# Nanobody swaps against a bacterial PIN domain-containing protein

The target is a bacterial PIN domain-containing protein: MKIYLDNCCFNRPFDDQLQLRILLESEAKLRIQENIRSGTFELVWSYILDYENSQNPFLERREQIIKWRRYSDKDIEENEEVLNIASMIMKHGIKKLDSLHLACAIEANTDYFLTTDDGVIKKAKYIKNIQIVDPIAFIKEVNI

The starting nanobody, numbered sequentially along the chain: EVQLVESGGGLVQAGGSLRLSCVASGIDIEKSLIAWYRQPPGNERDWVATIIGSLTNSADSVKGRFTVSRDNAKNTLYLQMNSLEPEDTATYYCWDYYKGIWGQGTLVTVSS

Co-folded model of the target and the binder:
Amino acid sequence: MKIYLDNCCFNRPFDDQLQLRILLESEAKLRIQENIRSGTFELVWSYILDYENSQNPFLERREQIIKWRRYSDKDIEENEEVLNIASMIMKHGIKKLDSLHLACAIEANTDYFLTTDDGVIKKAKYIKNIQIVDPIAFIKEVNI
Amino acid sequence: EVQLVESGGGLVQAGGSLRLSCVASGIDIEKSLIAWYRQPPGNERDWVATIIGSLTNSADSVKGRFTVSRDNAKNTLYLQMNSLEPEDTATYYCWDYYKGIWGQGTLVTVSS
């Protein structure tokens, strides 16, 4: 099973939340991460993840995200097909950066795109060739 | 050995322009993610601009004034700085994301 994690899915600190949803998302992320480390899930990487992480002001978080790149078996670089797919996705009102993330995941033949961005999830019905889910819905669907 | 060498810094009047260069050796700048950071006197390093592939971005504080570009044949990254303000005074560094390597920096001083 190939999965692509949107940048928001790599870390979520507990110290700024007491809400049940944030706690459940953090637990789901930990289970997903464990299954990536064990090889149960194949992690897809892309240049868009590195682009976002390069702008992260927090060195420790930046380094932790870079470590996840080493677990990936597929690392999508910029190419004409990615740019074309992203352009088509943008026509549904999805922002450029999110569209590039999705385009990379689609180019890699990814099964699931995981995100906590409700705006992207709400527009998932317009995106074919990949399942777009939040981490809680994902662990329920794959029963881990 | 991987090296990044910045140049083009100096003293400039407010409203002026400078072009910084970052010459890379030991890496292929076309296939890397290189960013510009700056360190104002007495402060931490702040992100300025990033380029990878056809994608570029810059910090809000410099957007519209600073432009990042590259010359693959010279293996060189550029930062074109226009409409400089005294607040832009800093040591400017280029940084290779994948290797985790910084250049030595080039000082830019903007006088009022």

All structures and binding effects described here are computational predictions, and none has been measured.

## CDR2 and the target's Glu78 edge

Scoring of S58V against the target places it above the starting design in predicted binding. Binder position 58 lies in CDR2 and makes no lasting contact with the target as either serine or valine, so the contacts do not explain the gain. This design becomes the baseline.

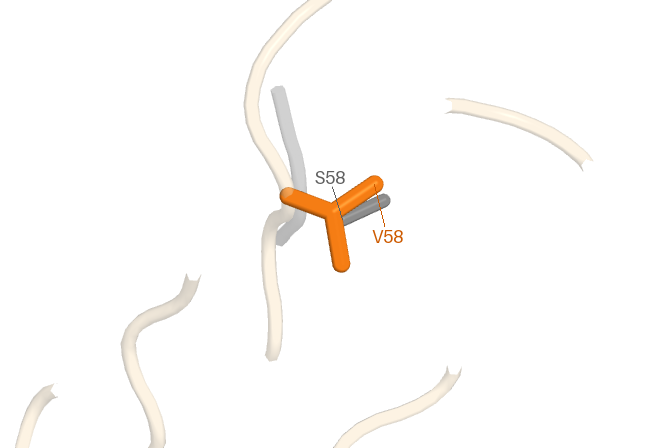
Close-up of S58V, with the old side chain in gray and the new one in orange; target residues, blue in these views, are too distant to appear. Here and below, any dashes link polar atoms that lie close in one sampled model; the text goes by what most predictions agree on, which may be fewer bonds.

In this model, T56S with G100D appears to leave the binder better at binding the target. Binder residue 56, in CDR2, only grazes the target's Tyr51 before and after losing its methyl group, and residue 100, in CDR3, has no stable contact either way. The cause is unclear, and neither swap can take the credit alone. Both carry forward.

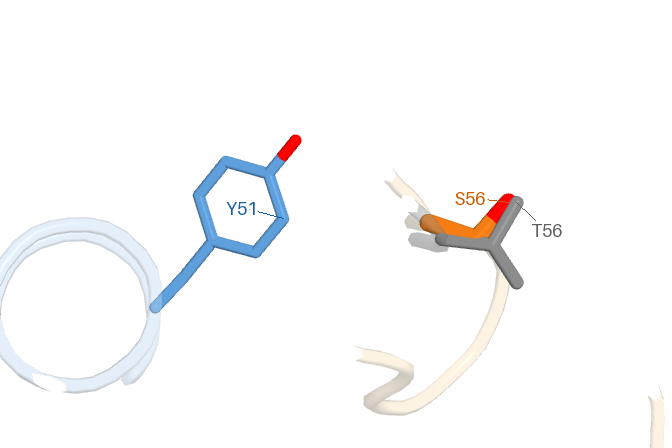
Close-up of T56S beside the target's Tyr51.

The next design combines G53H and S54N in CDR2, and is predicted to bind about as tightly as the baseline. Where the binder's Gly53 only brushes the target's Glu78, histidine packs against Tyr47 and Glu78 and hydrogen-bonds to Glu77. Meanwhile the binder's Ser54 gives up its backbone and side-chain hydrogen bonds to Glu78, which asparagine hardly reaches. Gain and loss may cancel, and the baseline stays.

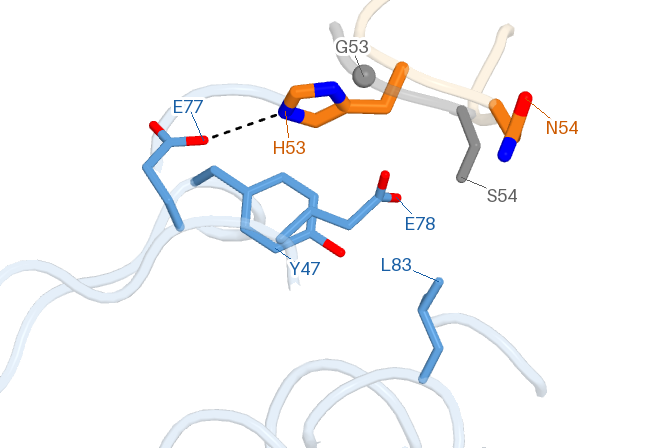
Close-up of G53H and S54N with the target's Tyr47, Glu77, Glu78 and Leu83.

## The face against the target's Asp50 and Tyr51

Scoring puts the combination of L33N, T50Q, G53N and Y97N far below the baseline in predicted binding. The model cannot place this binder reliably, so only the old contacts are known. The binder's Leu33, in CDR1, rests on the target's Asp50 and Ser54, and Thr50, in CDR2, packs against target Tyr51 and hydrogen-bonds to target Ser54. Tyr97, in CDR3, lies across the target's Asp50, Asn53, Ser54 and Ile66. Polar amides probably replace this close-fitting surface poorly, though no single swap can be blamed.

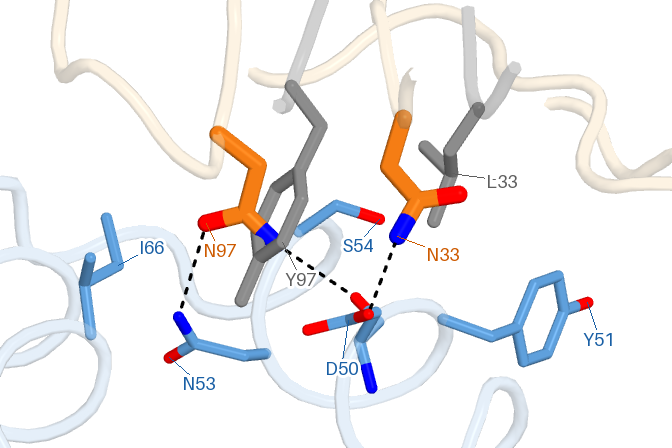
Close-up of Y97N and L33N with the target's Asp50, Tyr51, Asn53, Ser54 and Ile66.

In the model, I52S with Y97M appears to leave the binder much worse at binding, again without a dependable bound structure. The binder's Ile52, in CDR2, packs against the target's Tyr47 and Tyr51, and serine offers those rings little nonpolar surface. Methionine at 97 stays hydrophobic but lacks the ring and hydroxyl of a tyrosine that hydrogen-bonds to the target's Asp50 and Asn53. Either loss could matter, and both swaps are dropped.

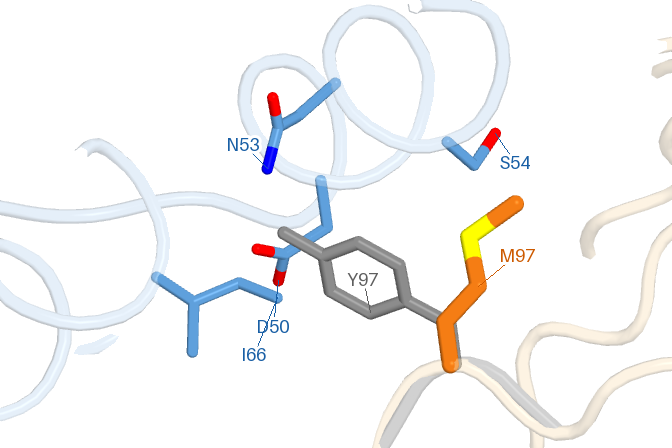
Close-up of Y97M, laid onto the earlier design's pose, with the target's Asp50, Asn53, Ser54 and Ile66.

With S54K under evaluation, the binder is expected to hold the target about as tightly as the baseline does. Lysine keeps the backbone hydrogen bond to the target's Glu78 and trades serine's side-chain bond for packing against the same residue. A positive charge beside a glutamate might seem attractive, but no salt bridge appears. The binder keeps Ser54.

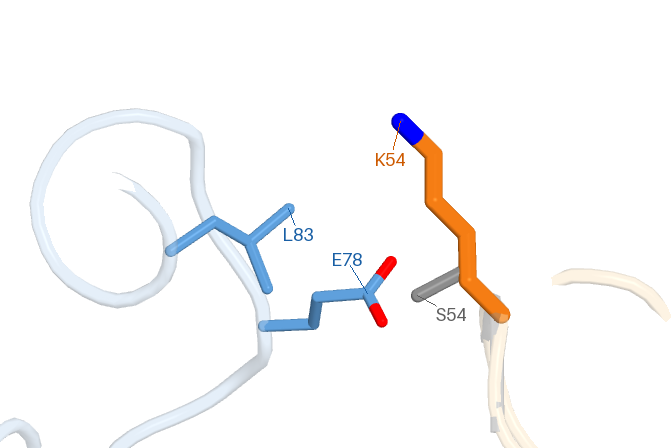
Close-up of S54K with the target's Glu78 and Leu83.

Scoring of T50L with I52V places the design far below the baseline in predicted binding, and no trustworthy pose emerges. Leucine is bulkier than the binder's Thr50 and cannot reproduce its hydrogen bond to the target's Ser54. Valine shortens the side chain that meets the target's Tyr47 and Tyr51. This design does not separate the two effects, and neither swap is kept.

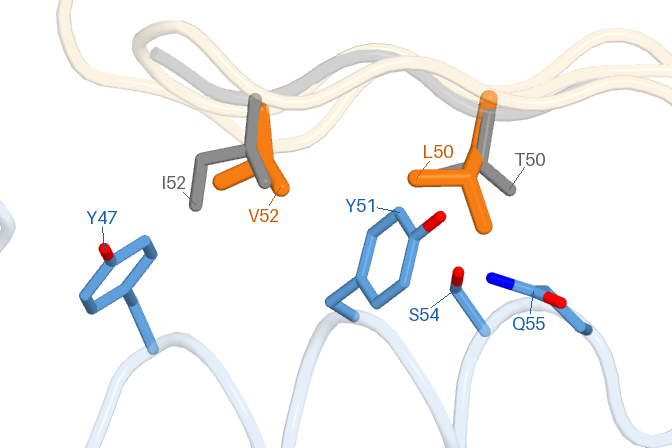
Close-up of T50L and I52V, laid onto the earlier design's pose, with the target's Tyr47, Tyr51, Ser54 and Gln55.

In this model, I29V, I34L, I52F and G53A together appear to make the binder better at binding the target. The CDR1 positions 29 and 34 have no persistent target contact before or after. The binder's Phe52 meets the same target residues as isoleucine, Tyr47 and Tyr51, now with an aromatic ring. Ala53 packs against the target's Tyr47 and Glu78, where glycine only skims Glu78. Fuller packing around Tyr47 is a plausible reason, although no swap is tested alone. All four enter the baseline.

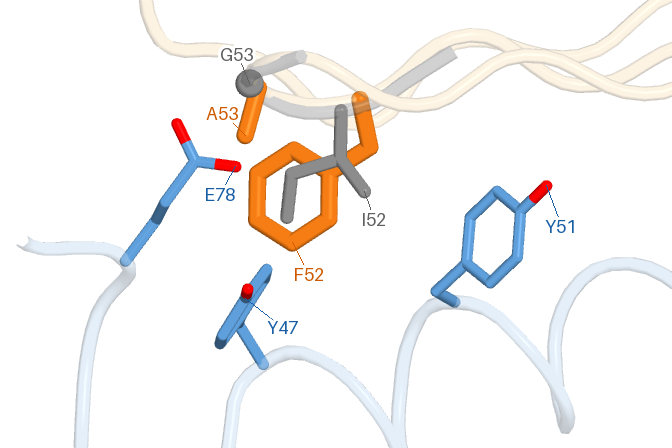
Close-up of I52F and G53A with the target's Tyr47, Tyr51 and Glu78.

The design with L33R, F52I, A53M and L55T is predicted to be a far looser binder than the baseline, with no reliable placement on the target. Arginine puts a long, charged side chain where the binder's Leu33 fits against target Asp50 and Ser54, and methionine needs more room than Ala53. Threonine shortens the binder's Leu55, a CDR2 residue that packs against the target's Tyr51 and Leu100. Isoleucine at 52 works in earlier baselines, so that reversal alone is an unlikely explanation. The baseline stands.

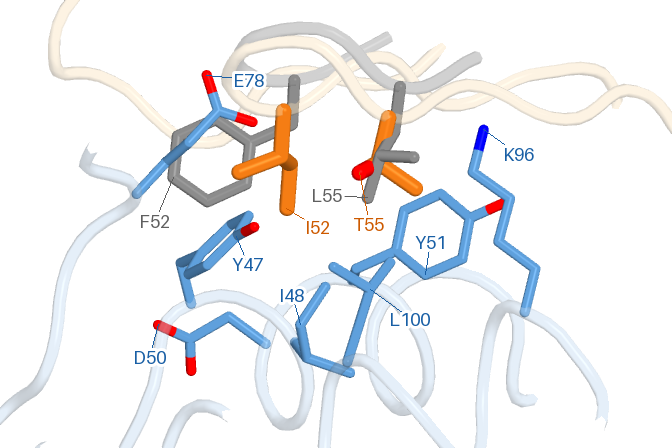
Close-up of L55T and F52I with target residues including Tyr47, Tyr51, Glu78 and Leu100.

Scoring ranks T50I with L55I far below the baseline in predicted binding, and the pose is uncertain. Isoleucine branches like the binder's Thr50 but has no hydroxyl for the target's Ser54. At binder position 55, it moves leucine's branch closer to the backbone, which may spoil the fit against target Tyr51 and Leu100. Both swaps are discarded. Every replacement of Thr50 so far is larger and lacks the hydroxyl, but each comes with other swaps.

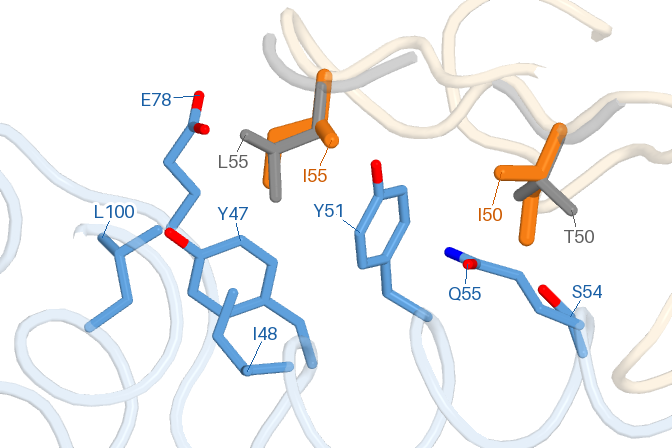
Close-up of L55I and T50I, laid onto the earlier design's pose, with target residues including Tyr51, Ser54, Gln55 and Leu100.

## CDR3 and its neighbors in CDR1 and CDR2

In the model, Y97K appears to leave the binder much worse at binding the target. This swap alone is enough to prevent a reliable pose. The binder's Tyr97 hydrogen-bonds to the target's Asp50 and Asn53 while packing against them, Ser54 and Ile66. Lysine could in principle pair with Asp50, but a flexible chain probably cannot replace a broad ring with a well-placed hydroxyl. That reading also fits the designs with asparagine or methionine here, and Tyr97 stays.

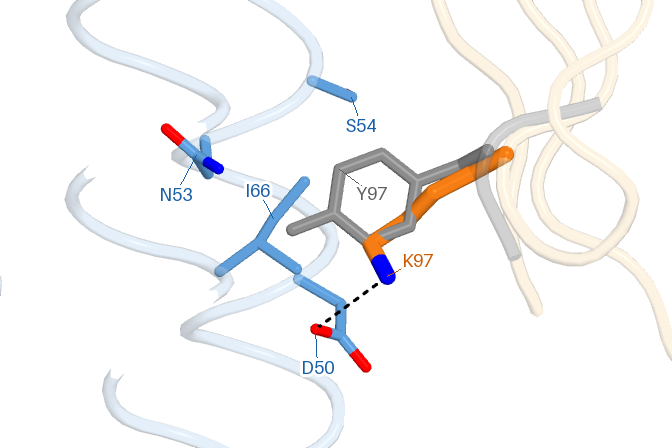
Close-up of Y97K with the target's Asp50, Asn53, Ser54 and Ile66.

When F52V and A53S are evaluated together, the binder is predicted to be about as tight as the baseline. Both binder positions lose the target's Tyr47, with Val52 keeping Tyr51 and Ser53 keeping Glu78. The binder's Asn57 gains packing against target Tyr51, which may compensate. The baseline is unchanged. Since valine is tolerated here, T50L becomes the likelier cause of the drop seen with T50L and I52V, although the surrounding sequence differs.

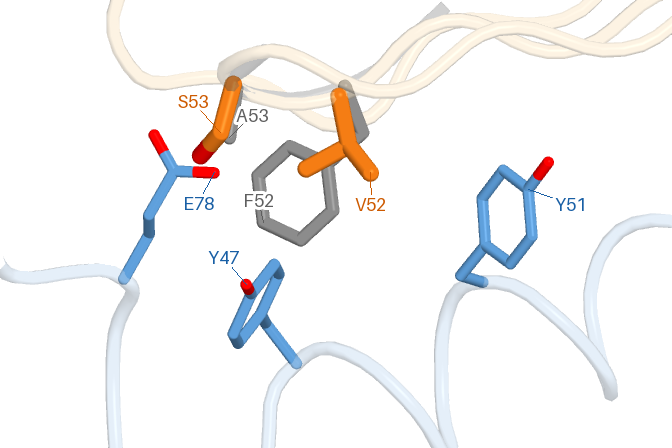
Close-up of F52V and A53S with the target's Tyr47, Tyr51 and Glu78.

Scoring of L33I against the target places it below the baseline in predicted binding. The binder's Leu33 touches target Asp50 and Ser54, whereas isoleucine keeps only Asp50. The binder's Ala53 also loses its packing against target Tyr47. The two side chains are isomers, so shape seems to matter here beyond size or hydrophobicity. Leucine is retained.

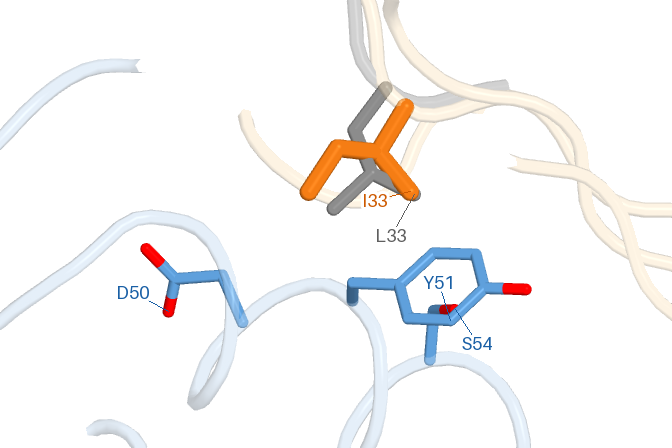
Close-up of L33I with the target's Asp50, Tyr51 and Ser54.

In this model, L33A, T50I, S54M and Y97L together appear to weaken binding greatly, and no dependable complex forms. Alanine removes most of the binder side chain that rests on target Asp50 and Ser54. The other swaps strip the hydroxyls from the binder's Thr50, Ser54 and Tyr97, residues that hydrogen-bond to the target, and leucine also lacks the ring at 97. Changing Tyr97 may be enough by itself, so the result says little about the rest. None carries forward.

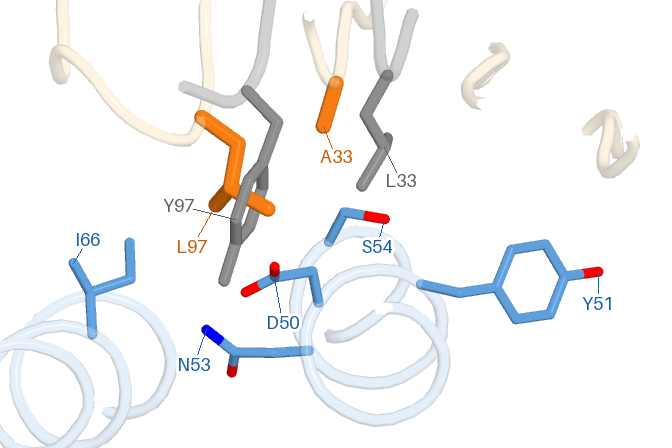
Close-up of Y97L and L33A with the target's Asp50, Tyr51, Asn53, Ser54 and Ile66.

The design carrying W95N is predicted to be a looser binder than the baseline. The binder's Trp95, in CDR3, packs against the target's Ser54 and Arg62, while asparagine offers only a hydrogen bond to Arg62. Nearby contacts shift, with the binder's Tyr37 and Trp102 reaching target Leu59 and its Tyr97 reaching target Arg62. These apparently do not make up for the broad indole surface, so Trp95 remains.

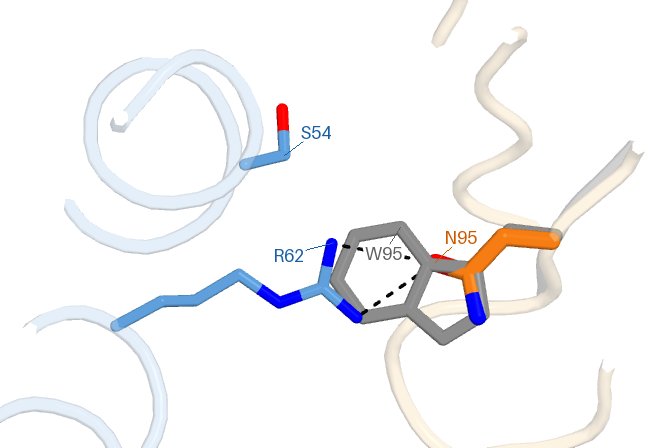
Close-up of W95N with the target's Ser54 and Arg62.

Scoring of T50S places it level with the baseline in predicted binding. Serine keeps the hydrogen bond to the target's Ser54 but loses threonine's packing against Tyr51, while the binder's Asn57 gains a backbone hydrogen bond to that tyrosine. This suggests that a small hydroxyl side chain matters more here than the methyl group, in keeping with the results for glutamine, leucine and isoleucine. Thr50 stays.

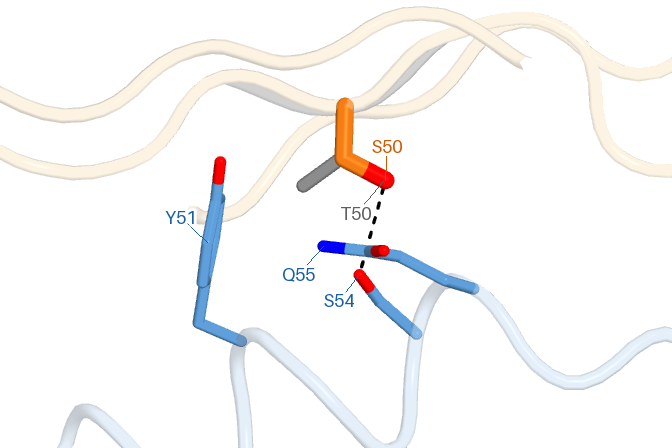
Close-up of T50S with the target's Tyr51, Ser54 and Gln55.

## What this target wants

The best design carries I29V, I34L, I52F, G53A, T56S, S58V and G100D. It is predicted to bind far better than the starting nanobody, with a confidently modelled interface.

Its sequence is: EVQLVESGGGLVQAGGSLRLSCVASGIDVEKSLLAWYRQPPGNERDWVATIFASLSNVADSVKGRFTVSRDNAKNTLYLQMNSLEPEDTATYYCWDYYKDIWGQGTLVTVSS

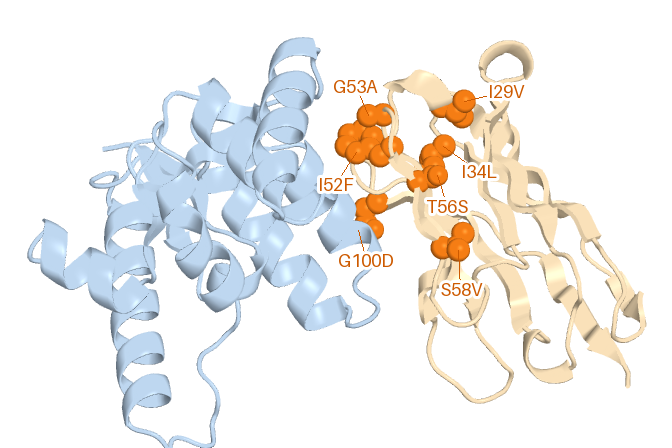
The whole final complex, with the target in pale blue, the binder in pale orange and the side chains that differ from the start as orange spheres.

The predictions favor a binder that fits closely along the target's helical stretch from Tyr47 to Gln55. The clearest preference is for tyrosine at binder position 97, combining ring packing with hydrogen bonds to target Asp50 and Asn53. Beside it, they favor the broad Trp95 against target Ser54 and Arg62, leucine over isoleucine at 33, and a small hydroxyl residue, threonine or serine, at 50.

The target's Tyr47 and Tyr51 suit a hydrophobic residue at binder position 52, with phenylalanine in the best design and isoleucine or valine workable. Leu55 is worth keeping against target Tyr51 and Leu100, though it is never changed alone. Binder positions 53 and 54, facing target Glu78, are more forgiving. The binder's Tyr37, Trp47, Asn57 and Tyr98 also contact the target, but their alternatives are untested.

The predictions argue against replacing Tyr97 with a nonaromatic residue, trading Trp95 for a small polar one and, less directly, putting a larger side chain without a hydroxyl at 50. Adding a positive charge near an acidic target residue brings no predicted gain in these designs, while some swaps with little or no target contact do, for reasons the contacts leave open.